# Editing a minibinder against a Flavobacteriaceae acyl-CoA thioesterase

The target is an acyl-CoA thioesterase from Flavobacteriaceae, a type of enzyme that hydrolyzes the thioester bond of acyl-CoA.

Target sequence: MEKFSIELSVRNYELDVQGIVNNSVYQNYLEHARHQFLHHHGVDFVEFAQNNILLVVKNIEINFKNSLISRDLFKVEVSAEKEGNLKVIFHQDIIRLSDNKLIVSAKVTGVAVKNGRPVAPDSIPQIAKLFTTVVTE

Starting binder, 84 residues: SKKEEEEKRLVKEFKKKQFEEFDRETKKLPEFAKKVRKEFEKELDKKIKLVEKYGDNLKEDFEDVSKLGFVESFISRALNKLNQ

Predicted complex (target, then binder):
């Protein structure tokens, strides 16, 4: 199964005083990749909001393994799975392209909310698609 | 200077493009857009200042900000916050 990913490069404005990517910037890379992943599967946040549907992030775990520096090329991988009845888990890795070194490993926990109430992610078709590439009609 | 004037033009053009994207992306939620527009400008101005201070090529860095989905990220976070 091919994992969704996007490729990015580090810009100087993203560096801290030590010349490495600021820790808060890694969250931006992860968030952007999640948005691209969701868009790829047909999730439009504005359309969801019009229908009183949100995917709310409840927890973010980020393990910083290595640092990125100016002009590093990297990819951000995204996959999703259901956990229990109510949670969507995004698994994300940031991998430097020059040497395939793992930079960040992250686990992001989301909850689908419809009309102000948590709902099973499978009950929303666009979110249910995130969990499988195996088609059963 | 000529460089300073070019940089001011790039900032103005980038800011205009970001507001155009914001307006386009929020067209179907006009009351939300009205409520958060001032905060959007504040966050955009902060990002512009970071790029001006620490960036090395204003045009490329502004393109990178757009490529990273600054507008979409703002809208997503603002929608979640206001539906608390």
């Amino acid at each position: 199964m091919e994992k969704f990913s996007i490729e990015l490069s580090v810009r100087n404005y993203e560096l801290d005083v030590q010349g490495i990517v600021n820790n808060s910037v890694y969250q931006n890379y992860l968030e952007h990749a999640r948005h691209q992943f969701l868009h790829h599967h047909g999730v439009d946040f504005v359309e969801f909001a019009q229908n009183n549907i949100l995917l709310v992030v409840k927890n973010i775990e980020i393990n910083f393994k290595n640092s990125l520096i100016s002009r590093d090329l990297f990819k951000v991988e995204v996959s999703a799975e259901k956990e229990g009845n109510l949670k969507v888990i995004f698994h994300q890795d940031i991998i430097r392209l020059s040497d395939n070194k793992l930079i960040v490993s992250a686990k992001v926990t989301g909850v689908a909310v419809k009309n102000g109430r948590p709902v099973a992610p499978d009950s929303i078709p666009q979110i249910a698609k995130l969990f499988t590439t195996v088609v059963t009609e | 200077s000529k460089k300073e004037e070019e940089e001011k033009r790039l900032v103005k053009e980038f800011k205009k493009k970001q507001f155009e994207e914001f307006d386009r992306e929020t067209k179907k939620l006009p009351e939300f857009a009205k409520k958060v527009r001032k905060e959007f400008e504040k966050e955009l101005d902060k990002k512009i200042k970071l790029v001006e201070k620490y960036g090395d090529n204003l045009k490329e860095d502004f393109e990178d900000v757009s490529k990273l989905g600054f507008v979409e990220s703002f809208i997503s976070r603002a929608l979640n916050k206001l539906n608390q």

The site spans helices and strands of the target. It includes a polar patch from Arg11 to Glu14, a helical face bearing Glu31, His32 and His35, a largely nonpolar stretch from Phe45 to Gln50, and strand residues around Val56.

All structures and outcomes here are computed predictions about the interface, not measurements. Each mutant carries one binder edit and is compared with the running best, initially the starting binder.

## Glu72 to Ser

Which direction does binding move with Glu72 to Ser? Downward, in the prediction. Glu72, in the binder's fourth helix, rests against the target's His35 and Phe45. Serine only grazes His35, so it is probably too short to cover this surface.

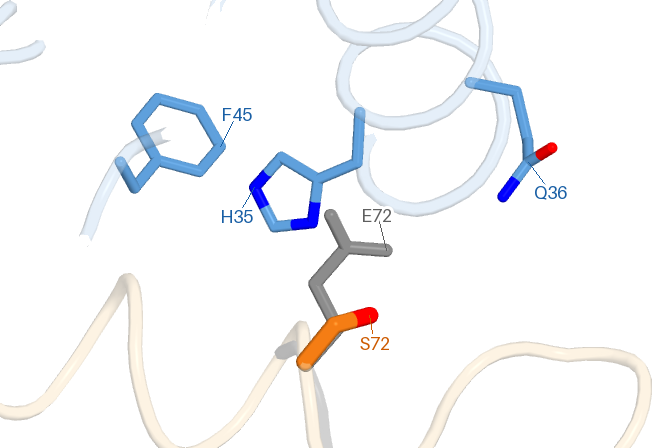
Glu72 to Ser near the target's His35, Gln36 and Phe45, with the old side chain gray, the new one orange and target residues blue. These views use one predicted model apiece and draw its polar contacts as dashes; the text goes by what most predictions agree on, which may be fewer bonds.

## Leu68 to Glu

Would dropping Leu68 to Glu mean missing a better binder? No, predicted binding declines. Leu68, in the third helix, lies against the target's Leu8 and His32. Glutamate keeps a backbone hydrogen bond to His32 but gives up that packing and sits near the target's Glu14, where like charges probably repel.

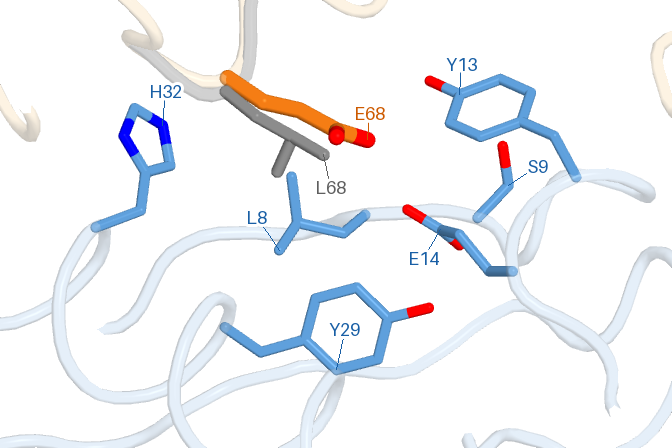
Leu68 to Glu, with the target's Leu8, Glu14, Tyr29 and His32.

## Leu29 to His

Does Leu29 to His improve binding, or is it a liability? It is predicted to be a large liability. This loop leucine nestles against the target's Val46, Ala49 and Gln50. Histidine cannot be placed with confidence, so its contacts are uncertain, but a polar ring may suit this greasy patch poorly.

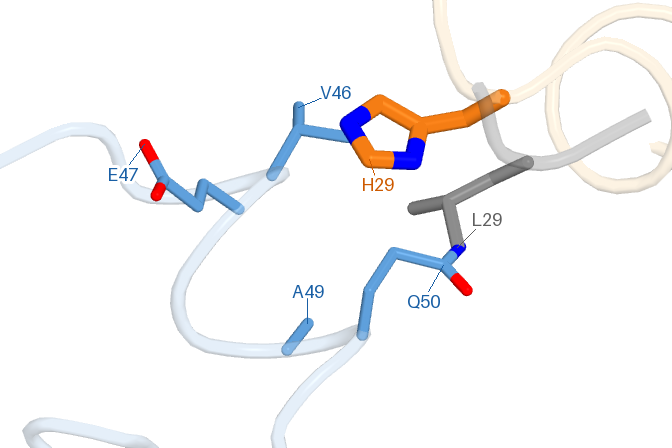
Leu29 to His beside the target's Val46, Ala49 and Gln50.

## Val51 to Thr

Where does Val51 to Thr take binding? Far downward, as modelled. Valine and threonine both touch the target's Tyr13 from the second helix, though the binder's Leu68 loses its packing on the target's His32. Replacing a methyl with a hydroxyl may be costly beside an aromatic ring.

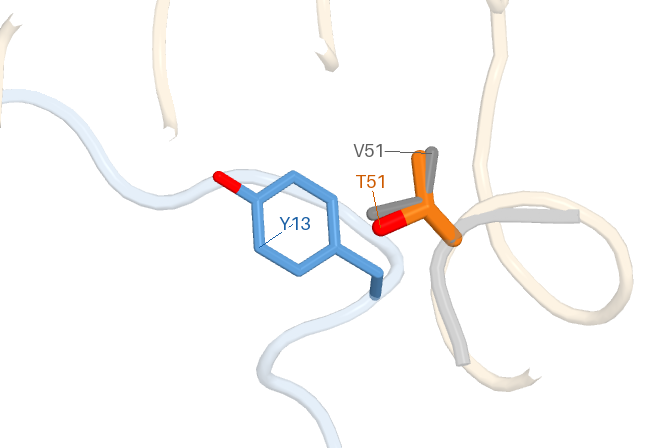
Val51 to Thr next to the target's Tyr13.

## Val51 to Ile

Would skipping Val51 to Ile mean missing a better binder? Yes, it is predicted to bind better. Isoleucine keeps valine's branched, nonpolar character, and its extra carbon may fit the target's Tyr13 more snugly. Elsewhere, the binder's Val65 leaves Tyr13 and its Glu72 reaches the target's His39. This mutant becomes the running best.

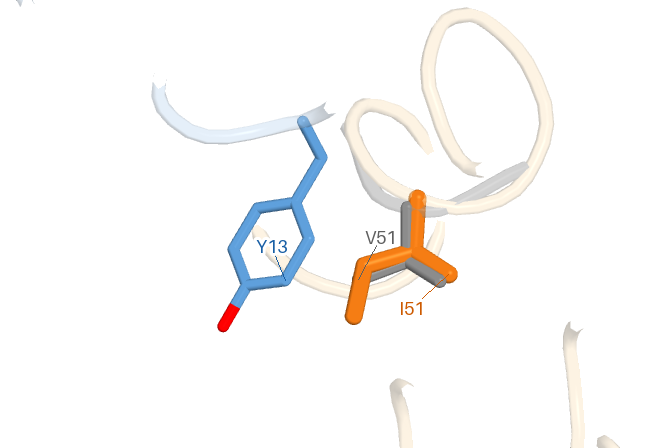
Val51 to Ile next to the target's Tyr13.

## Ser76 to Trp

Is Ser76 to Trp a help or a liability? A liability, by prediction. Ser76, in the fourth helix, hydrogen-bonds to the target's His35 and touches Phe45. Tryptophan leans on both but loses the hydrogen bond, and the binder's Glu72 parts from the target's His39. Bulk seems a poor substitute for that polar link.

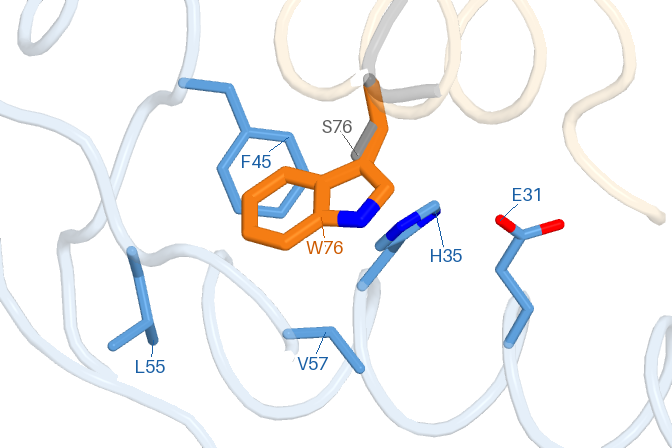
Ser76 to Trp among the target's Glu31, His35 and Phe45.

## Glu60 to Val

Which way does binding go with Glu60 to Val? Down, the modelling says. Glu60, in the third helix, forms a salt bridge with the target's Arg11, whereas valine finds no lasting contact. The binder's Asp56 and Asp61 also lose their bridges to Arg11, suggesting that these acids hold it as a group.

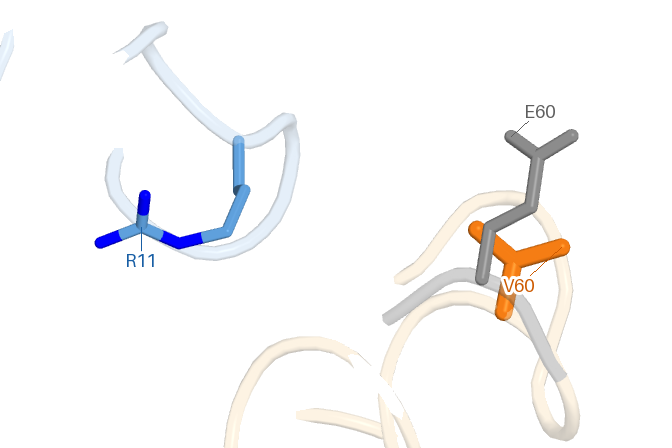
Glu60 to Val near the target's Arg11.

## Asn80 to Phe

Would leaving out Asn80 to Phe cost us a better binder? No, predicted binding falls sharply. Asn80, in the fourth helix, only brushes the target's Leu55, Val56 and Val57. Phenylalanine gains packing on Val56, but its rigid ring may fit badly beside a strand's polar backbone. The binder's Asp56 also loses its bridge to the target's Arg11.

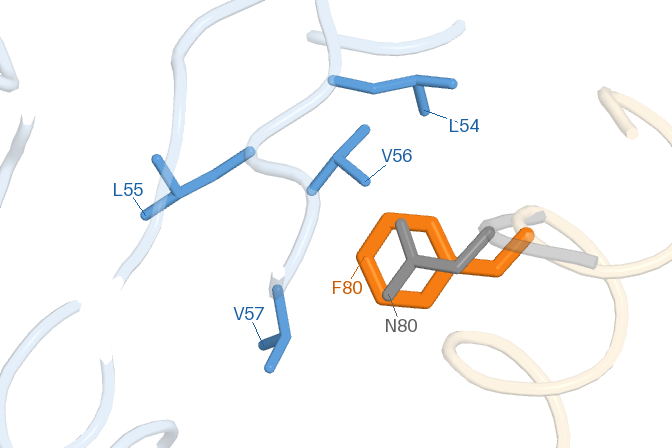
Asn80 to Phe beside the target's residues Leu54 to Val57.

## Asn80 to Gln

Does Asn80 to Gln improve binding or hinder it? It improves predicted binding. One carbon longer than asparagine, glutamine lies against the target's Val56 and hydrogen-bonds to the backbone of Val57. Phenylalanine also reached Val56, so the flexible amide likely makes the difference. The running best now carries Ile51 and Gln80.

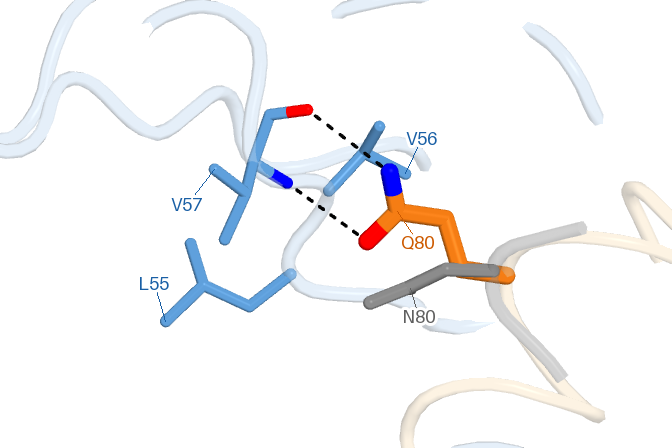
Asn80 to Gln beside the target's Leu55, Val56 and Val57.

## Ser76 to Trp, with Gln80 present

Which direction does binding move with Ser76 to Trp in this background? Downward, as computed. The ring now touches the target's His35, Leu38, Phe45 and Leu55, and the binder's Gln80 adds a hydrogen bond to Leu55's backbone. Serine's bond to His35 is again lost, and the wider contact apparently does not compensate.

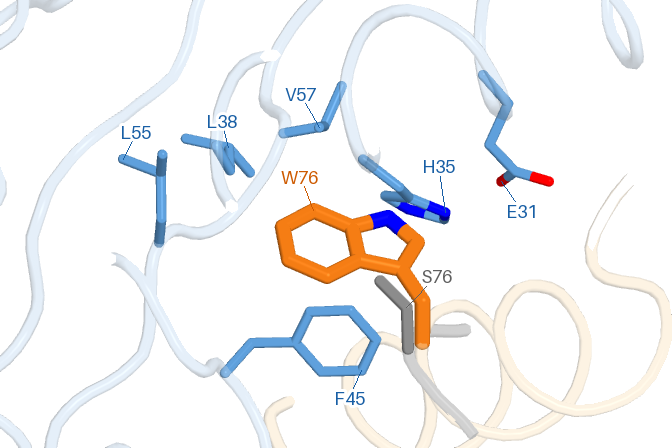
Ser76 to Trp among the target's His35, Leu38, Phe45 and Leu55.

## Gly69 to Glu

If we drop Gly69 to Glu, do we miss a better binder? No, predicted binding is far weaker. This loop glycine skims the target's His32. Glutamate presses on His32 and hydrogen-bonds to Gln36, but the binder's Glu72 loses contact with the target's His35. The turn may need glycine's small size or backbone freedom.

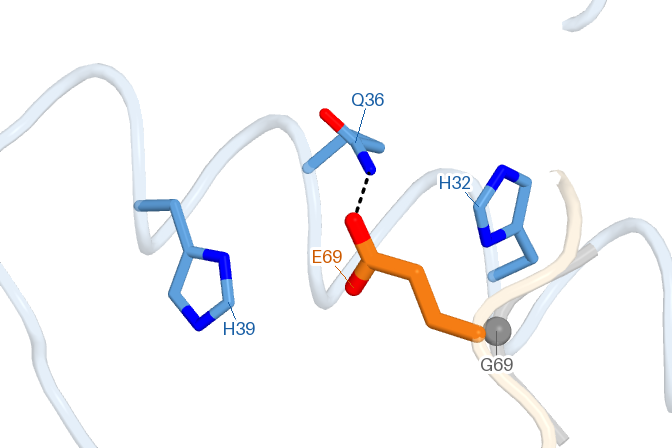
Gly69 to Glu near the target's His32, Gln36 and His39.

## Lys67 to Ile

Is Lys67 to Ile an improvement or a liability? A severe liability in the model. Lys67, in the third helix, makes a backbone hydrogen bond with the target's His32, which isoleucine scarcely reaches. The binder's Asp56, Glu60 and Asp61 lose their bridges to the target's Arg11, while its Asp64 gains one. The branched side chain may distort this helix.

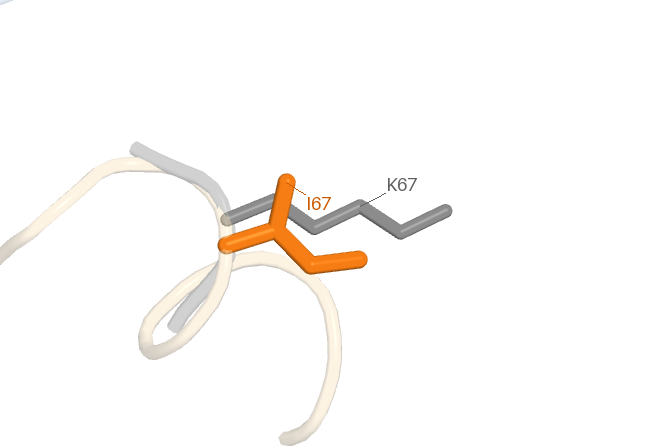
Lys67 to Ile, with no target residue close enough to be drawn.

## Ile51 to Leu

Where does binding head with Ile51 to Leu? Steeply downward, by prediction. Leucine still touches the target's Tyr13, but the binder's Leu50 and Tyr54 no longer do. Together with the valine and threonine results, this suggests that the position needs both nonpolar character and a branch close to the backbone.

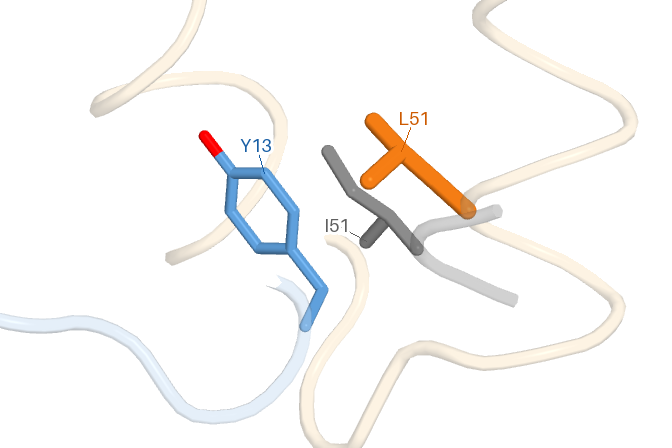
Ile51 to Leu next to the target's Tyr13.

## Leu29 to Tyr

Would passing over Leu29 to Tyr mean missing a better binder? No, modelled binding drops a long way. The loop leucine rests on the target's Val46 and Gln50, while tyrosine makes no consistent contact. As with histidine, a ring with a polar group seems ill suited to this spot.

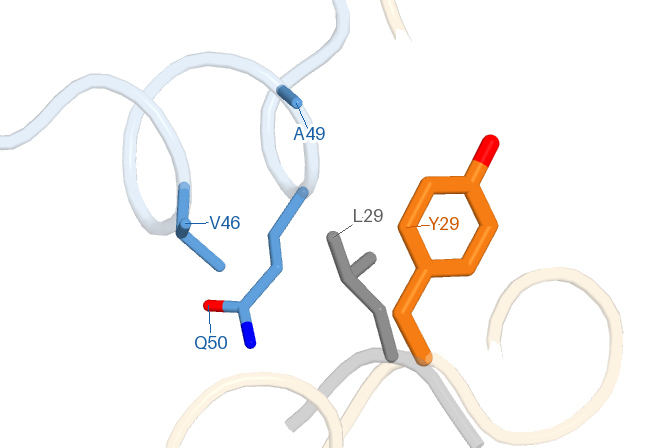
Leu29 to Tyr beside the target's Val46, Ala49 and Gln50.

## Ser73 to Glu

Does Ser73 to Glu help binding, or hurt it? It hurts predicted binding greatly. Ser73, in the fourth helix, hardly meets the target's Glu31 and His35. Glutamate contacts His32 and His35 and hydrogen-bonds to His32, but brings its charge close to Glu31. Repulsion may shift the binder, whose Asp56 and Glu60 lose their bridges to the target's Arg11.

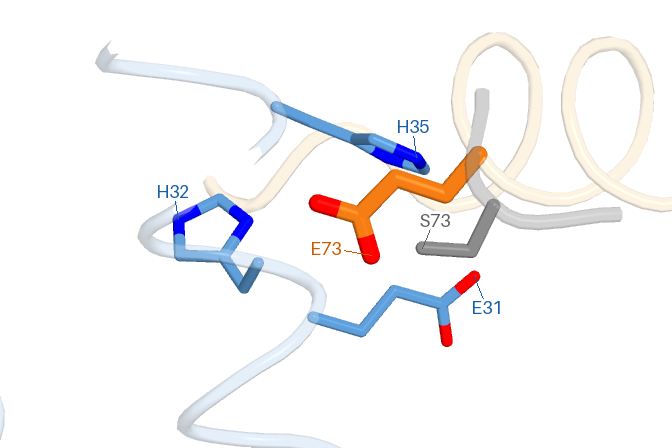
Ser73 to Glu facing the target's Glu31, His32 and His35.

## Asp64 to Met

Which direction does binding take with Asp64 to Met? Downward, in the calculation. Asp64, in the third helix, lies against the target's Arg11 and near its Glu14. Methionine keeps the Arg11 contact and removes the like-charge pairing, so the contacts do not explain the decline. Negative charge near Arg11 may matter more.

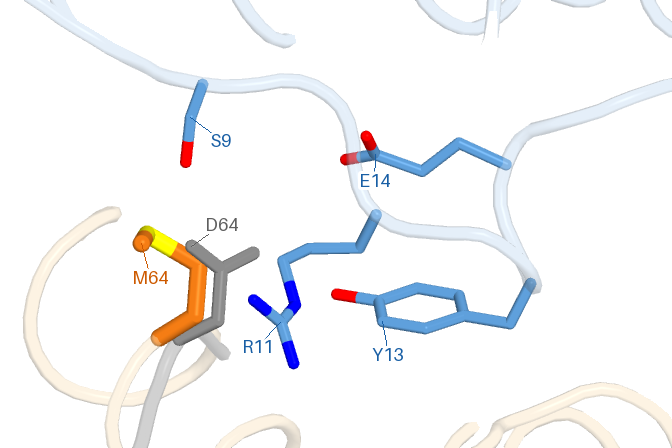
Asp64 to Met near the target's Arg11, Tyr13 and Glu14.

## Lys28 to Ala

Would dropping Lys28 to Ala lose us a better binder? No, binding is expected to decline. This loop lysine touches the target's Gln50 and makes a backbone hydrogen bond with it. Alanine keeps the touch but not the bond, perhaps because the loop settles differently.

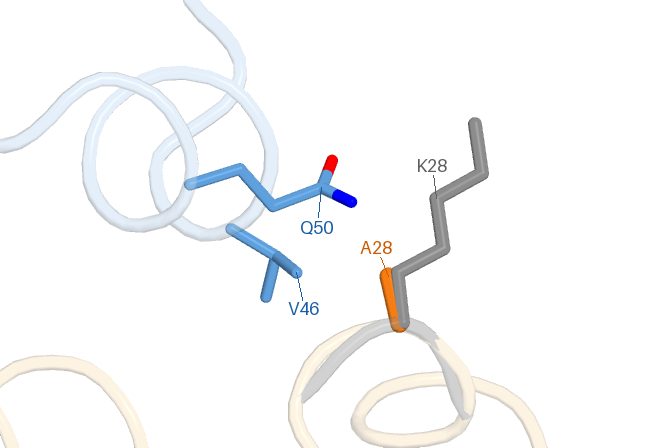
Lys28 to Ala near the target's Val46 and Gln50.

## Leu68 to Glu, with Ile51 and Gln80 present

Is Leu68 to Glu an asset or a liability here? A large predicted liability. Leucine's packing on the target's Leu8, Tyr29 and His32 disappears, and the new acid again faces Glu14. The binder's Asp56, Glu60 and Asp61 also lose their bridges to the target's Arg11, so the disturbance appears to spread.

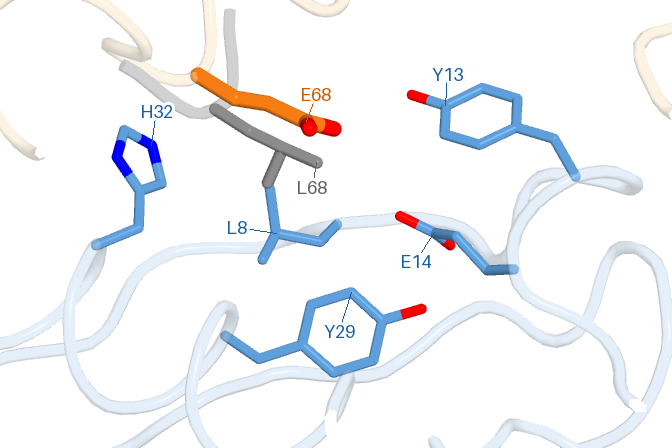
Leu68 to Glu, with the target's Leu8, Glu14, Tyr29 and His32.

## Leu68 to Lys

Which direction does binding move with Leu68 to Lys? Upward, in the prediction. Lysine keeps leucine's packing on the target's Leu8 and Tyr29 and the backbone hydrogen bond with His32. It adds a salt bridge to Glu14 and a hydrogen bond to Ser9's backbone. A greasy stem with a positive tip seems to suit the site that disfavored glutamate. This mutant becomes the running best.

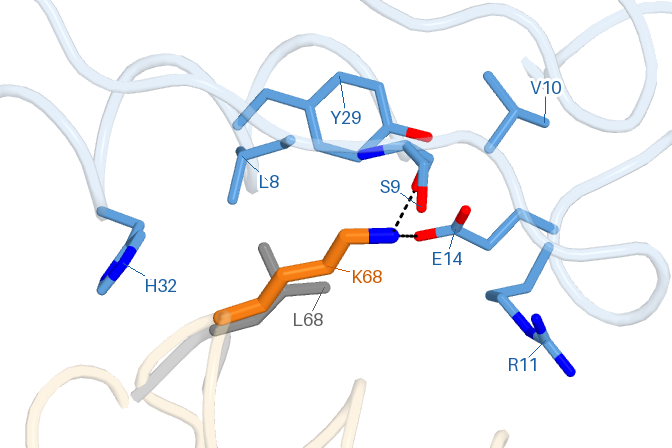
Leu68 to Lys among the target's Leu8, Ser9, Glu14, Tyr29 and His32.

## The resulting design

The overall best combines Val51 to Ile, Asn80 to Gln and Leu68 to Lys. It is predicted to bind far better than the starting binder, and its interface is modelled with confidence.

Final sequence: SKKEEEEKRLVKEFKKKQFEEFDRETKKLPEFAKKVRKEFEKELDKKIKLIEKYGDNLKEDFEDVSKKGFVESFISRALQKLNQ

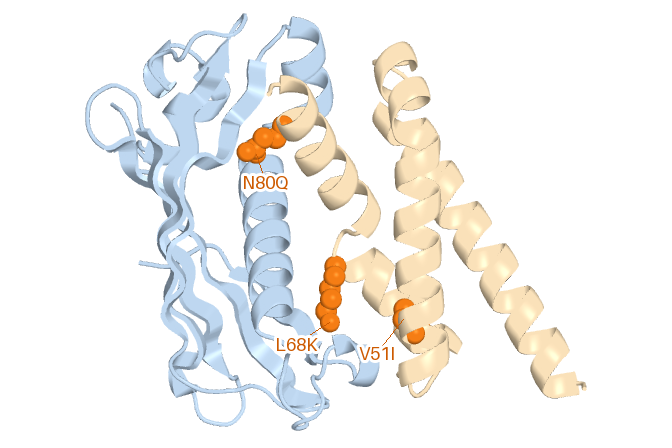
The whole final complex, with the target pale blue, the binder pale orange and the side chains that differ from the start as orange spheres.

## What this target wants from a binder

Around the target's Arg11, the predictions favor a cluster of acids, supplied by the binder's Asp56, Glu60, Asp61 and Asp64. The target's Tyr13 is best met by isoleucine at binder position 51, supported by Leu50 and Tyr54. At binder position 68, lysine serves both the target's nonpolar Leu8 and its acidic Glu14.

Along the binder's fourth helix, the predictions favor long Glu72 against the target's His35, His39 and Phe45, small Ser76 bonding to His35, and Gln80 reaching the strand backbone at Val57. The binder's Arg77 pairs with the target's Glu31 in the final model. On the binder's loop, Lys28 and aliphatic Leu29 suit the target's surface from Val46 to Gln50.

The predictions disfavor acids at binder positions 68 and 73, rings at 29, 76 and 80, threonine or leucine at 51, isoleucine at 67, and glutamate in place of Gly69. Added contact alone is a poor guide, and the favored edits keep the existing fit while refining shape, hydrogen bonding or charge.